User: The target is large ribosomal subunit protein uL6.

Target sequence: MSRIGKREISIPEKTEVIIDGNKVTVKGPLGELTREIRSEIKIKIENGIITMTPIDETVFVRSLWGTTSSHISNMIDGVNKPFEKKLIVEGVGFRADAKGKDLVMNLGFSHEVIIPIPADLTVTTEKNTITISGIDKERVGKFSADVRSNKKPEPYKGKGIRYSDEVVRRKQGKKTA

Starting minibinder: SELIEQVEELANDLEEEFYLNLSMGPMTKEEIANIFERIDIIEEAVEAGGLTDRSSRRSARKLRRIRRRLERIENQ

Here is the predicted structure of the unmutated complex.
């Protein structure tokens, strides 16, 4: 397995990447993302290929090189196909409804939990499932984590809000990875 | 020291990215390769710097855990 073979990123059709100093803007069918890149990573575009070059070989800069590559790849992916995260609301009487600009939840408190939906994200609800999507991977992940934090799953009964692929321990004997 | 702080910061950032990637669906070969490389870089720094403090040991354990999970993902 190659460790460094993807420091060059091909720009897909219908995608435009603009570099202005340390600011990188990615435009695609679904929208536009902008990120400020650390000056320790030099970035340029030649013949539809993005190349990134570290200024030195220190631990920080070499690791930053990988982080920057990941961020640029995610920006390109997101403007072409949205990132998505599903949350499951479990518990008697628990529910979640996307109502206009708000996600409104009943989670067993004396009051509703109302979370404003960011303009750059789309939130839909069906039955006990909340679907959060958008072009910015970090924004989708962060909002998903914030929603889940309102009622994390209980250790014994699994009531609360979990990620759809999260396993909530209910029974002893499942010890394999 | 500056190296200890860098190792801790890098390991924490990598862990956040790994779990974000894992939560968003199957990781691509490129994502897996990127994370492996950053693990190698940080582990090399810990070894070369002779770091044995509690923070660095904690970071090293975290990275070993992530590596094992990546190896399992690759083998499926």
């Amino acid at each position: 397995m190659s460790r460094i073979g993807k420091r060059e990123i091909s720009i897909p059709e219908k995608t435009e990447v603009i570099i202005d100093g340390n600011k990188v803007t990615v435009k695609g069918p679904l929208g536009e993302l902008t990120r400020e890149i650390r000056s320790e990573i030099k970035i340029k575009i030649e013949n539809g290929i993005i190349t990134m070059t570290p200024i030195d070989e220190t631990v920080f800069v070499r690791s930053l090189w990988g982080t920057t590559s990941s961020h640029i790849s995610n920006m390109i992916d997101g403007v072409n196909k949205p990132f998505e995260k599903k949350l499951i609301v479990e518990g008697v009487g628990f529910r979640a409804d996307a109502k206009g600009k708000d996600l409104v939840m009943n989670l067993g408190f004396s009051h509703e939990v109302i979370i404003p939906i960011p303009a750059d994200l789309t939130v839909t609800t069906e039955k006990n499932t909340i679907t959060i999507s958008g072009i910015d991977k970090e924004r989708v992940g962060k909002f998903s984590a914030d929603v889940r934090s309102n009622k994390k799953p209980e250790p014994y009964k699994g009531k609360g809000i979990r990620y759809s692929d999260e396993v909530v321990r209910r029974k002893q004997g499942k010890k394999t990875a | 020291s500056e190296l200890i702080e860098q190792v801790e910061e890098l390991a924490n950032d990598l862990e956040e990215e790994f779990y974000l990637n894992l939560s968003m669906g199957p990781m691509t070969k490129e994502e897996i390769a990127n994370i492996f490389e950053r693990i190698d870089i940080i582990e090399e720094a810990v070894e070369a710097g002779g770091l044995t403090d509690r923070s660095s040991r904690r970071s090293a354990r975290k990275l070993r855990r992530i590596r094992r999970r990546l190896e399992r993902i690759e083998n499926q």

Expert: Every structure and every effect on binding described here is predicted by computation, not measured.

User: What does D13E+M24F do to the binder?

Expert: Both sit in helix 1, where D13 has no stable target contact and M24 lies against the target's K85, K137 and V140. The pair is predicted to boost binding and becomes the running best. F24 keeps those neighbors and adds target F83, while E13 stays unengaged. An aromatic ring probably suits this patch of hydrophobic groups and lysine stems, though the two replacements are not tested separately.

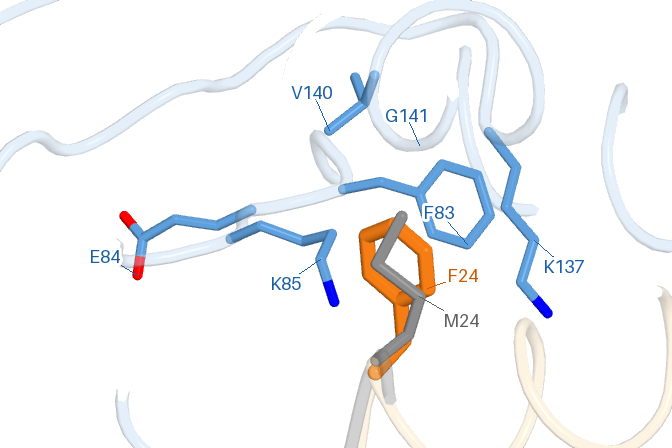
M24F is shown with target F83, K85, K137 and V140, with the old side chain gray, the new one orange and target residues blue. Throughout, dashed lines are the polar contacts of just the one model drawn; the text counts only contacts that most of the models share.

User: What about F24Y+E37I?

Expert: F24 occupies that patch, and in the running best E37, in helix 2, touches target S2. This step is expected to reduce affinity. Y24 retains the ring contacts and adds hydrogen bonds to the target backbone at K137 and G141, I37 rests on target R3, and binder N34 stops packing against target G66. Burying a hydroxyl or removing an acid near the target's arginines may cost more than the new bonds return.

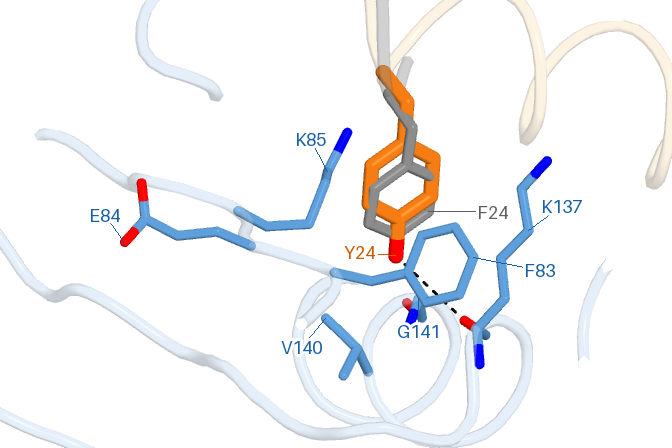
F24Y is shown with target F83, K85, K137, V140 and G141.

User: And F24W+N34D?

Expert: Alongside F24 in its patch, this changes N34 in helix 2, which lies against target G66 and hydrogen-bonds to its backbone. The result is a large predicted loss, with no reliable placement of the binder. Tryptophan may be too bulky, and aspartate cannot donate a hydrogen bond as asparagine does.

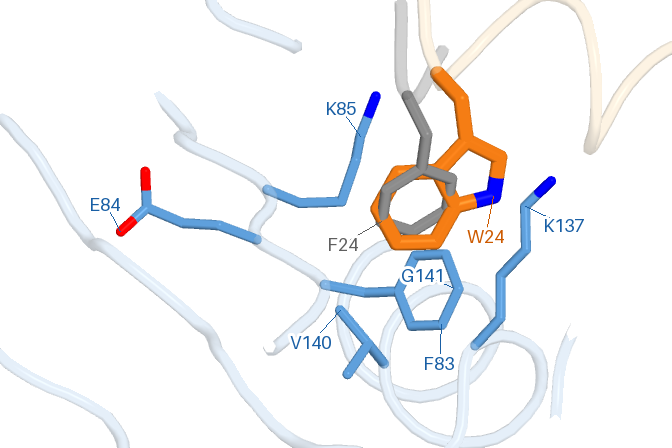
F24W is shown with target F83, K85, K137 and V140.

User: How does F24R+D40F+I41W fare?

Expert: Besides F24, it replaces two helix 2 residues: D40, which forms a salt bridge with target R3, and I41, which nestles against target V59, R62 and S63. It is predicted to diminish binding sharply, leaving the complex too uncertain to read. Plausible causes include a positive charge between the target's lysines and crowding at binder position 41.

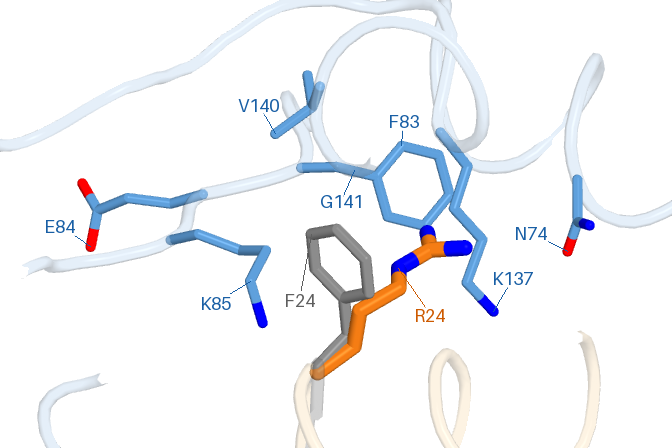
F24R, laid onto the earlier design's pose, is shown with target F83, K85, K137 and V140.

User: What happens with E17Y+E37W+R38L?

Expert: Binder E17, in helix 1, hydrogen-bonds to target S70. E37 touches target S2, and R38, in helix 2, lies along target G66 and T67. The step is expected to reduce affinity greatly, and no dependable binding mode emerges. Three charged side chains become largely hydrophobic, which probably suits this polar surface poorly.

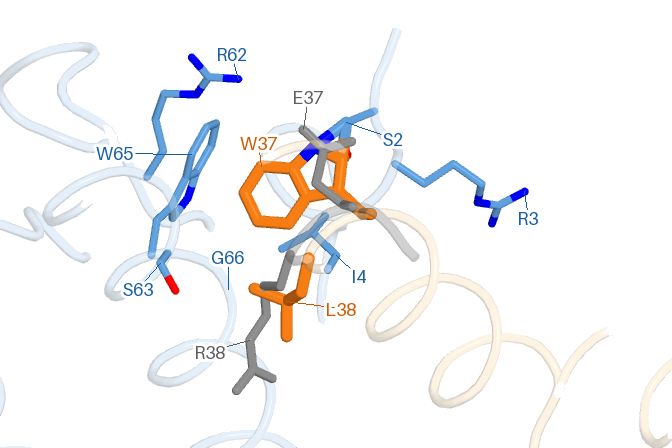
E37W and R38L are shown with target S2, R3, I4, R62 and G66.

User: Suppose the replacements are F24Y+R38D?

Expert: F24 sits by target F83 and V140, and R38 by target G66 and T67. The predicted loss is large, and the binder's position is unresolved. F24Y does less harm when paired with E37I, so suspicion falls on R38D, whose short, acidic side chain is unlikely to cover the same stretch of target helix.

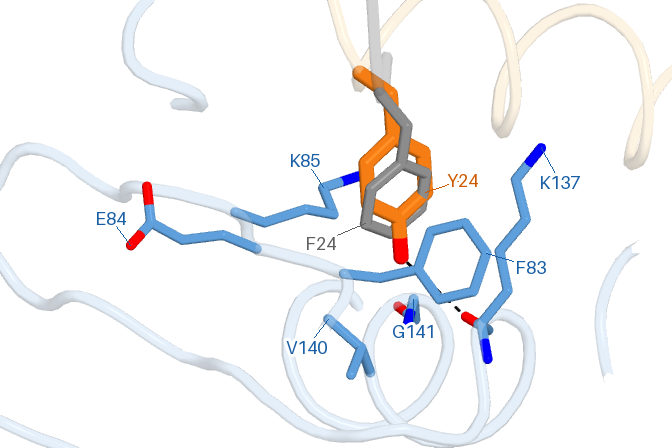
F24Y is shown with target F83, K85, K137 and V140.

User: What if helix 2 takes N34A+E37V+I41A?

Expert: These residues meet the target at G66, at S2, and at V59, R62 and S63, respectively. Their replacement is predicted to diminish binding severely, with no trustworthy arrangement of the two chains. Smaller side chains probably give up a hydrogen bond and much of the packing at once.

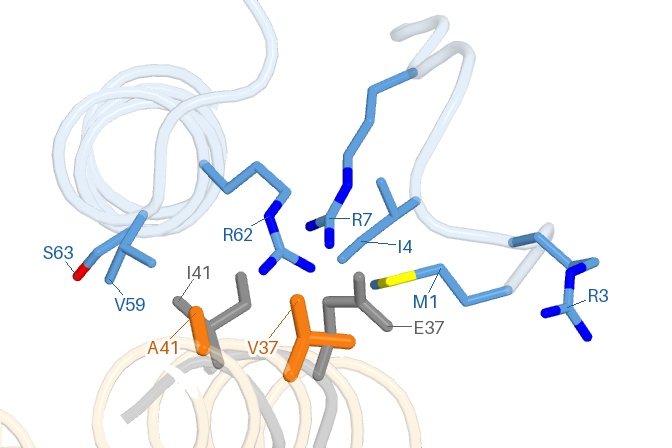
I41A and E37V are shown with target R3, I4, V59, R62 and S63.

User: How about N21D+R38K?

Expert: N21, in helix 1, hydrogen-bonds to target K137, while R38 covers target G66 and T67. A large predicted loss follows. D21 makes a salt bridge with K137 and K38 hydrogen-bonds to T67, but the packing at position 38 disappears, as do both contacts of binder N34 with G66. Charge alone may not substitute for arginine's broad, flat end.

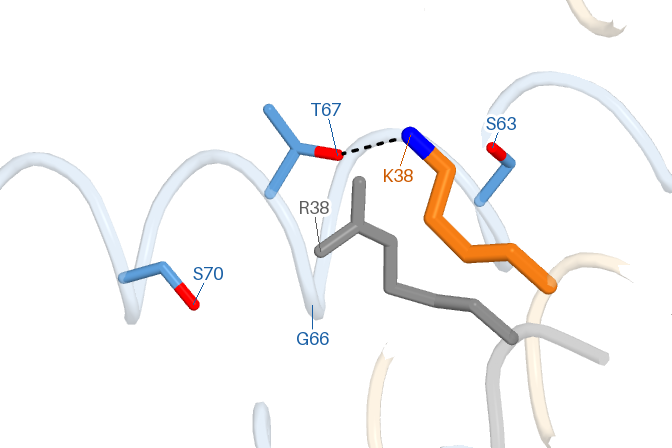
R38K is shown with target S63, G66, T67 and S70.

User: What comes of E44Y+A45P?

Expert: In helix 2, E44 forms a salt bridge with target R62, and A45 touches target V59. Predicted binding is about the same, so the running best stays. Y44 finds no lasting partner, and P45 still meets V59. Binder L10 picks up V59 as I41 lets go of target S63. The salt bridge seems dispensable, perhaps because it is exposed to water.

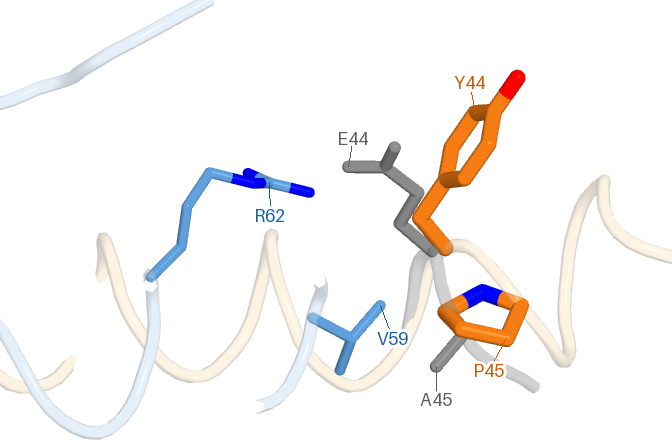
A45P and E44Y are shown with target V59 and R62.

User: And F24M+I41Y?

Expert: F24 contacts target F83, K85, K137 and V140, and I41 contacts target V59, R62 and S63. This pair is expected to reduce affinity substantially. M24 loses K85, and Y41 holds only R62. Both hydrophobic contact points appear to fit less well, and their shares of the loss cannot be separated.

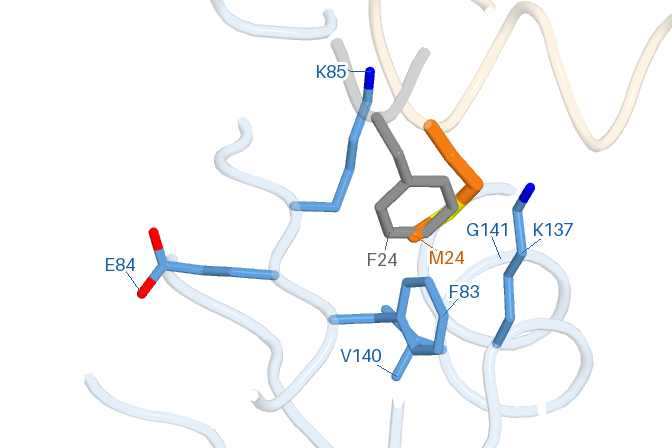
F24M is shown with target F83, K85, K137 and V140.

User: What does N21Q+R67D do?

Expert: N21 hydrogen-bonds to target K137, and R67, in binder helix 3, sits near the likewise positive target R3. The step is predicted to diminish binding. Q21 bonds to target S70 instead, D67 has no persistent contact, and binder L20 gains target G141. Removing the repulsion should help in principle, so the longer amide's departure from K137 may be the cost.

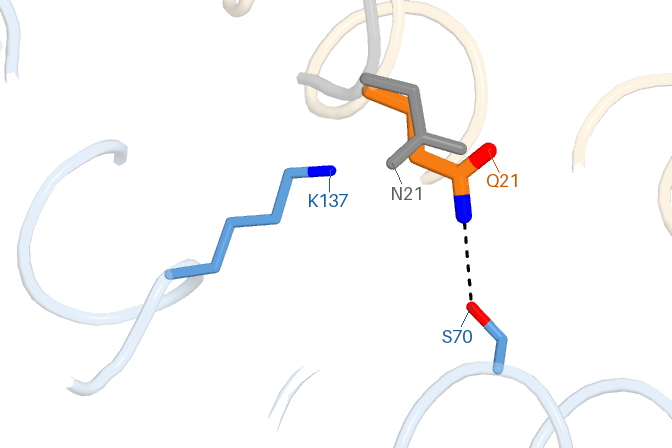
N21Q is shown with target S70 and K137.

User: What about E13N+F36Y?

Expert: E13 has no regular target partner, and F36, in helix 2, leans on target R3. Expected affinity is essentially unchanged, and neither replacement is kept. N13 remains free, Y36 still leans on R3, and binder L10 gains target V59. Either ring can apparently lie against the arginine.

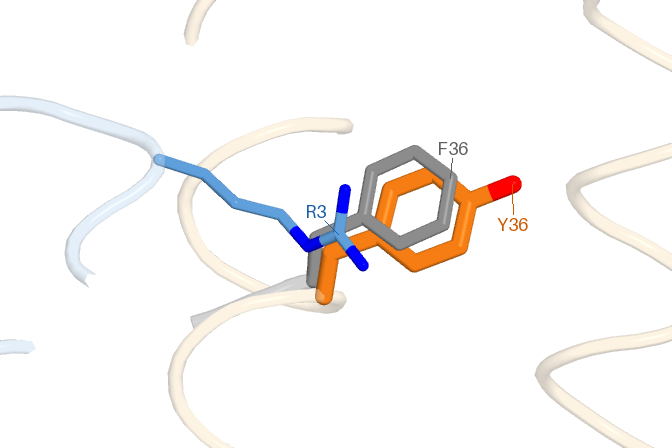
F36Y is shown with target R3.

User: How does D40H+E44R turn out?

Expert: D40 and E44 form salt bridges with target R3 and R62, respectively. Replacing them brings a predicted loss. H40 makes no stable contact, and R44 puts a positive charge beside R62. Since the bridge at position 44 seems dispensable in E44Y+A45P, the likelier causes are the new repulsion or the missing bridge to R3.

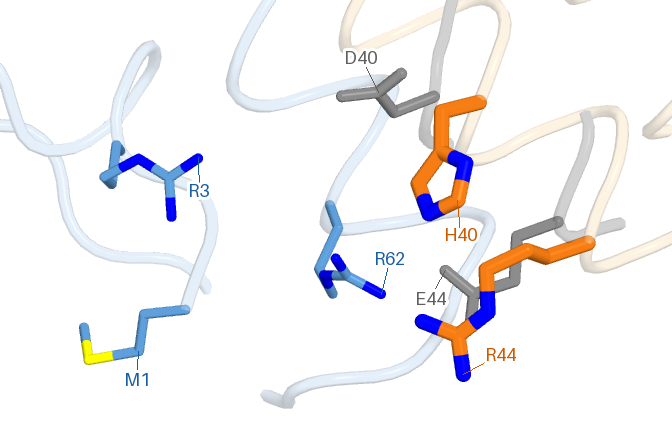
E44R and D40H are shown with target M1, R3 and R62.

User: And A11T+E16A+E37D?

Expert: A11 and E16, in helix 1, have no consistent target contacts, while E37 touches target S2. The combination is expected to enhance affinity and becomes the running best. D37 lies against target R3 and I4 and forms a salt bridge with R7, contacts that E37 has in the starting design. The shorter acid may hold that arrangement more readily, although T11 and A16, still without contacts, could contribute indirectly.

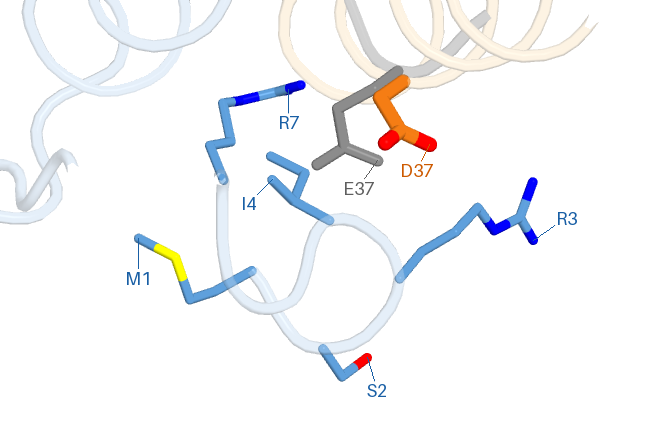
E37D is shown with target S2, R3, I4 and R7.

User: What is the effect of E17N+N21D+E31D?

Expert: E17 hydrogen-bonds to target S70. N21 and E31, the latter in helix 2, hold target K137 by a hydrogen bond and a salt bridge. The step is predicted to diminish binding steeply. N17 and D31 lose their partners, probably for lack of reach. D21 forms a salt bridge with K137, but as in N21D+R38K, it does not rescue the design.

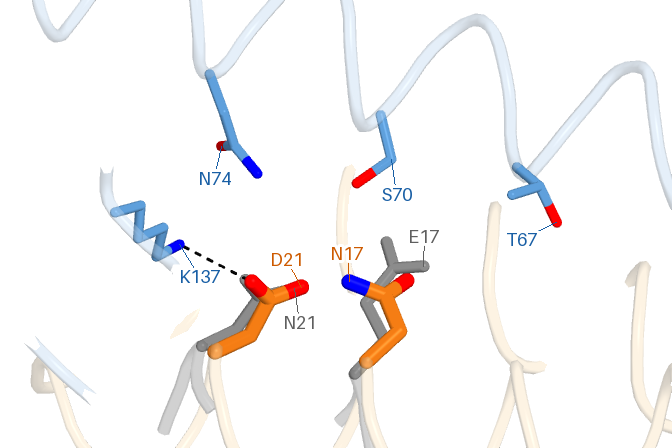
N21D and E17N are shown with target T67, S70, N74 and K137.

User: What does Q6M+I66M give?

Expert: Q6, in helix 1, touches target F60, and I66, in helix 3, has no sustained target contact. The pair yields a predicted gain and is carried forward. M6 covers both V59 and F60, M66 remains unengaged, and binder N34 gains a hydrogen bond to target R7. Methionine likely suits this hydrophobic spot better than an amide, though an indirect effect of M66 is possible.

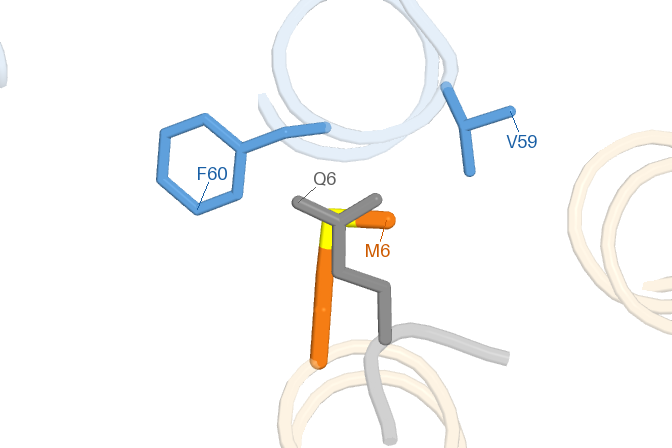
Q6M is shown with target V59 and F60.

User: Which design is best overall?

Expert: The one carrying Q6M+A11T+D13E+E16A+M24F+E37D+I66M, which is predicted to bind far better than the start, with a confidently modelled interface.

Final sequence: SELIEMVEELTNELEAEFYLNLSFGPMTKEEIANIFDRIDIIEEAVEAGGLTDRSSRRSARKLRRMRRRLERIENQ

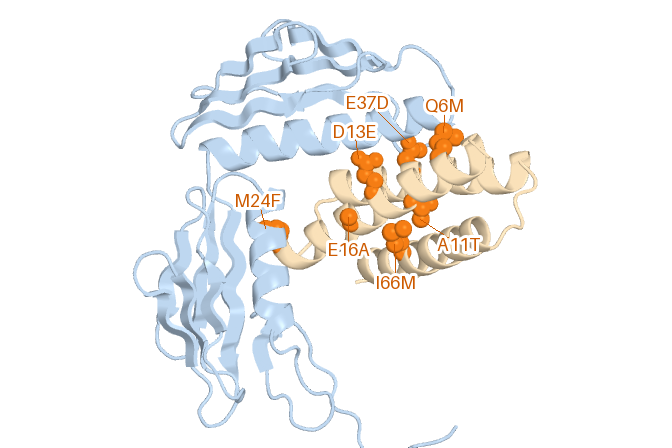
The whole final complex is shown with the target pale blue, the binder pale orange and side chains that differ from the start as orange spheres.

User: What does this target want from a binder?

Expert: The predictions favor well-fitted hydrophobic side chains in two areas. One is the target patch of F83, K85, K137 and V140, filled by binder F24. The other surrounds target V59, F60 and S63, covered by binder M6, L10, I41 and A45.

They also favor polar groups of the right length: binder E17 for target S70, N21 and E31 for target K137, N34 and R38 along target G66 and T67, and an acid, D37, for target R7. An aromatic ring at binder position 36 suits target R3, while position 13 seems tolerant.

The predictions discourage moving away from phenylalanine at binder position 24, enlarging or shrinking I41, replacing R38, shortening E17 or E31, and placing a positive charge beside target R62. Because every step combines replacements, these preferences are inferences, and a new hydrogen bond or salt bridge does not guarantee a predicted gain.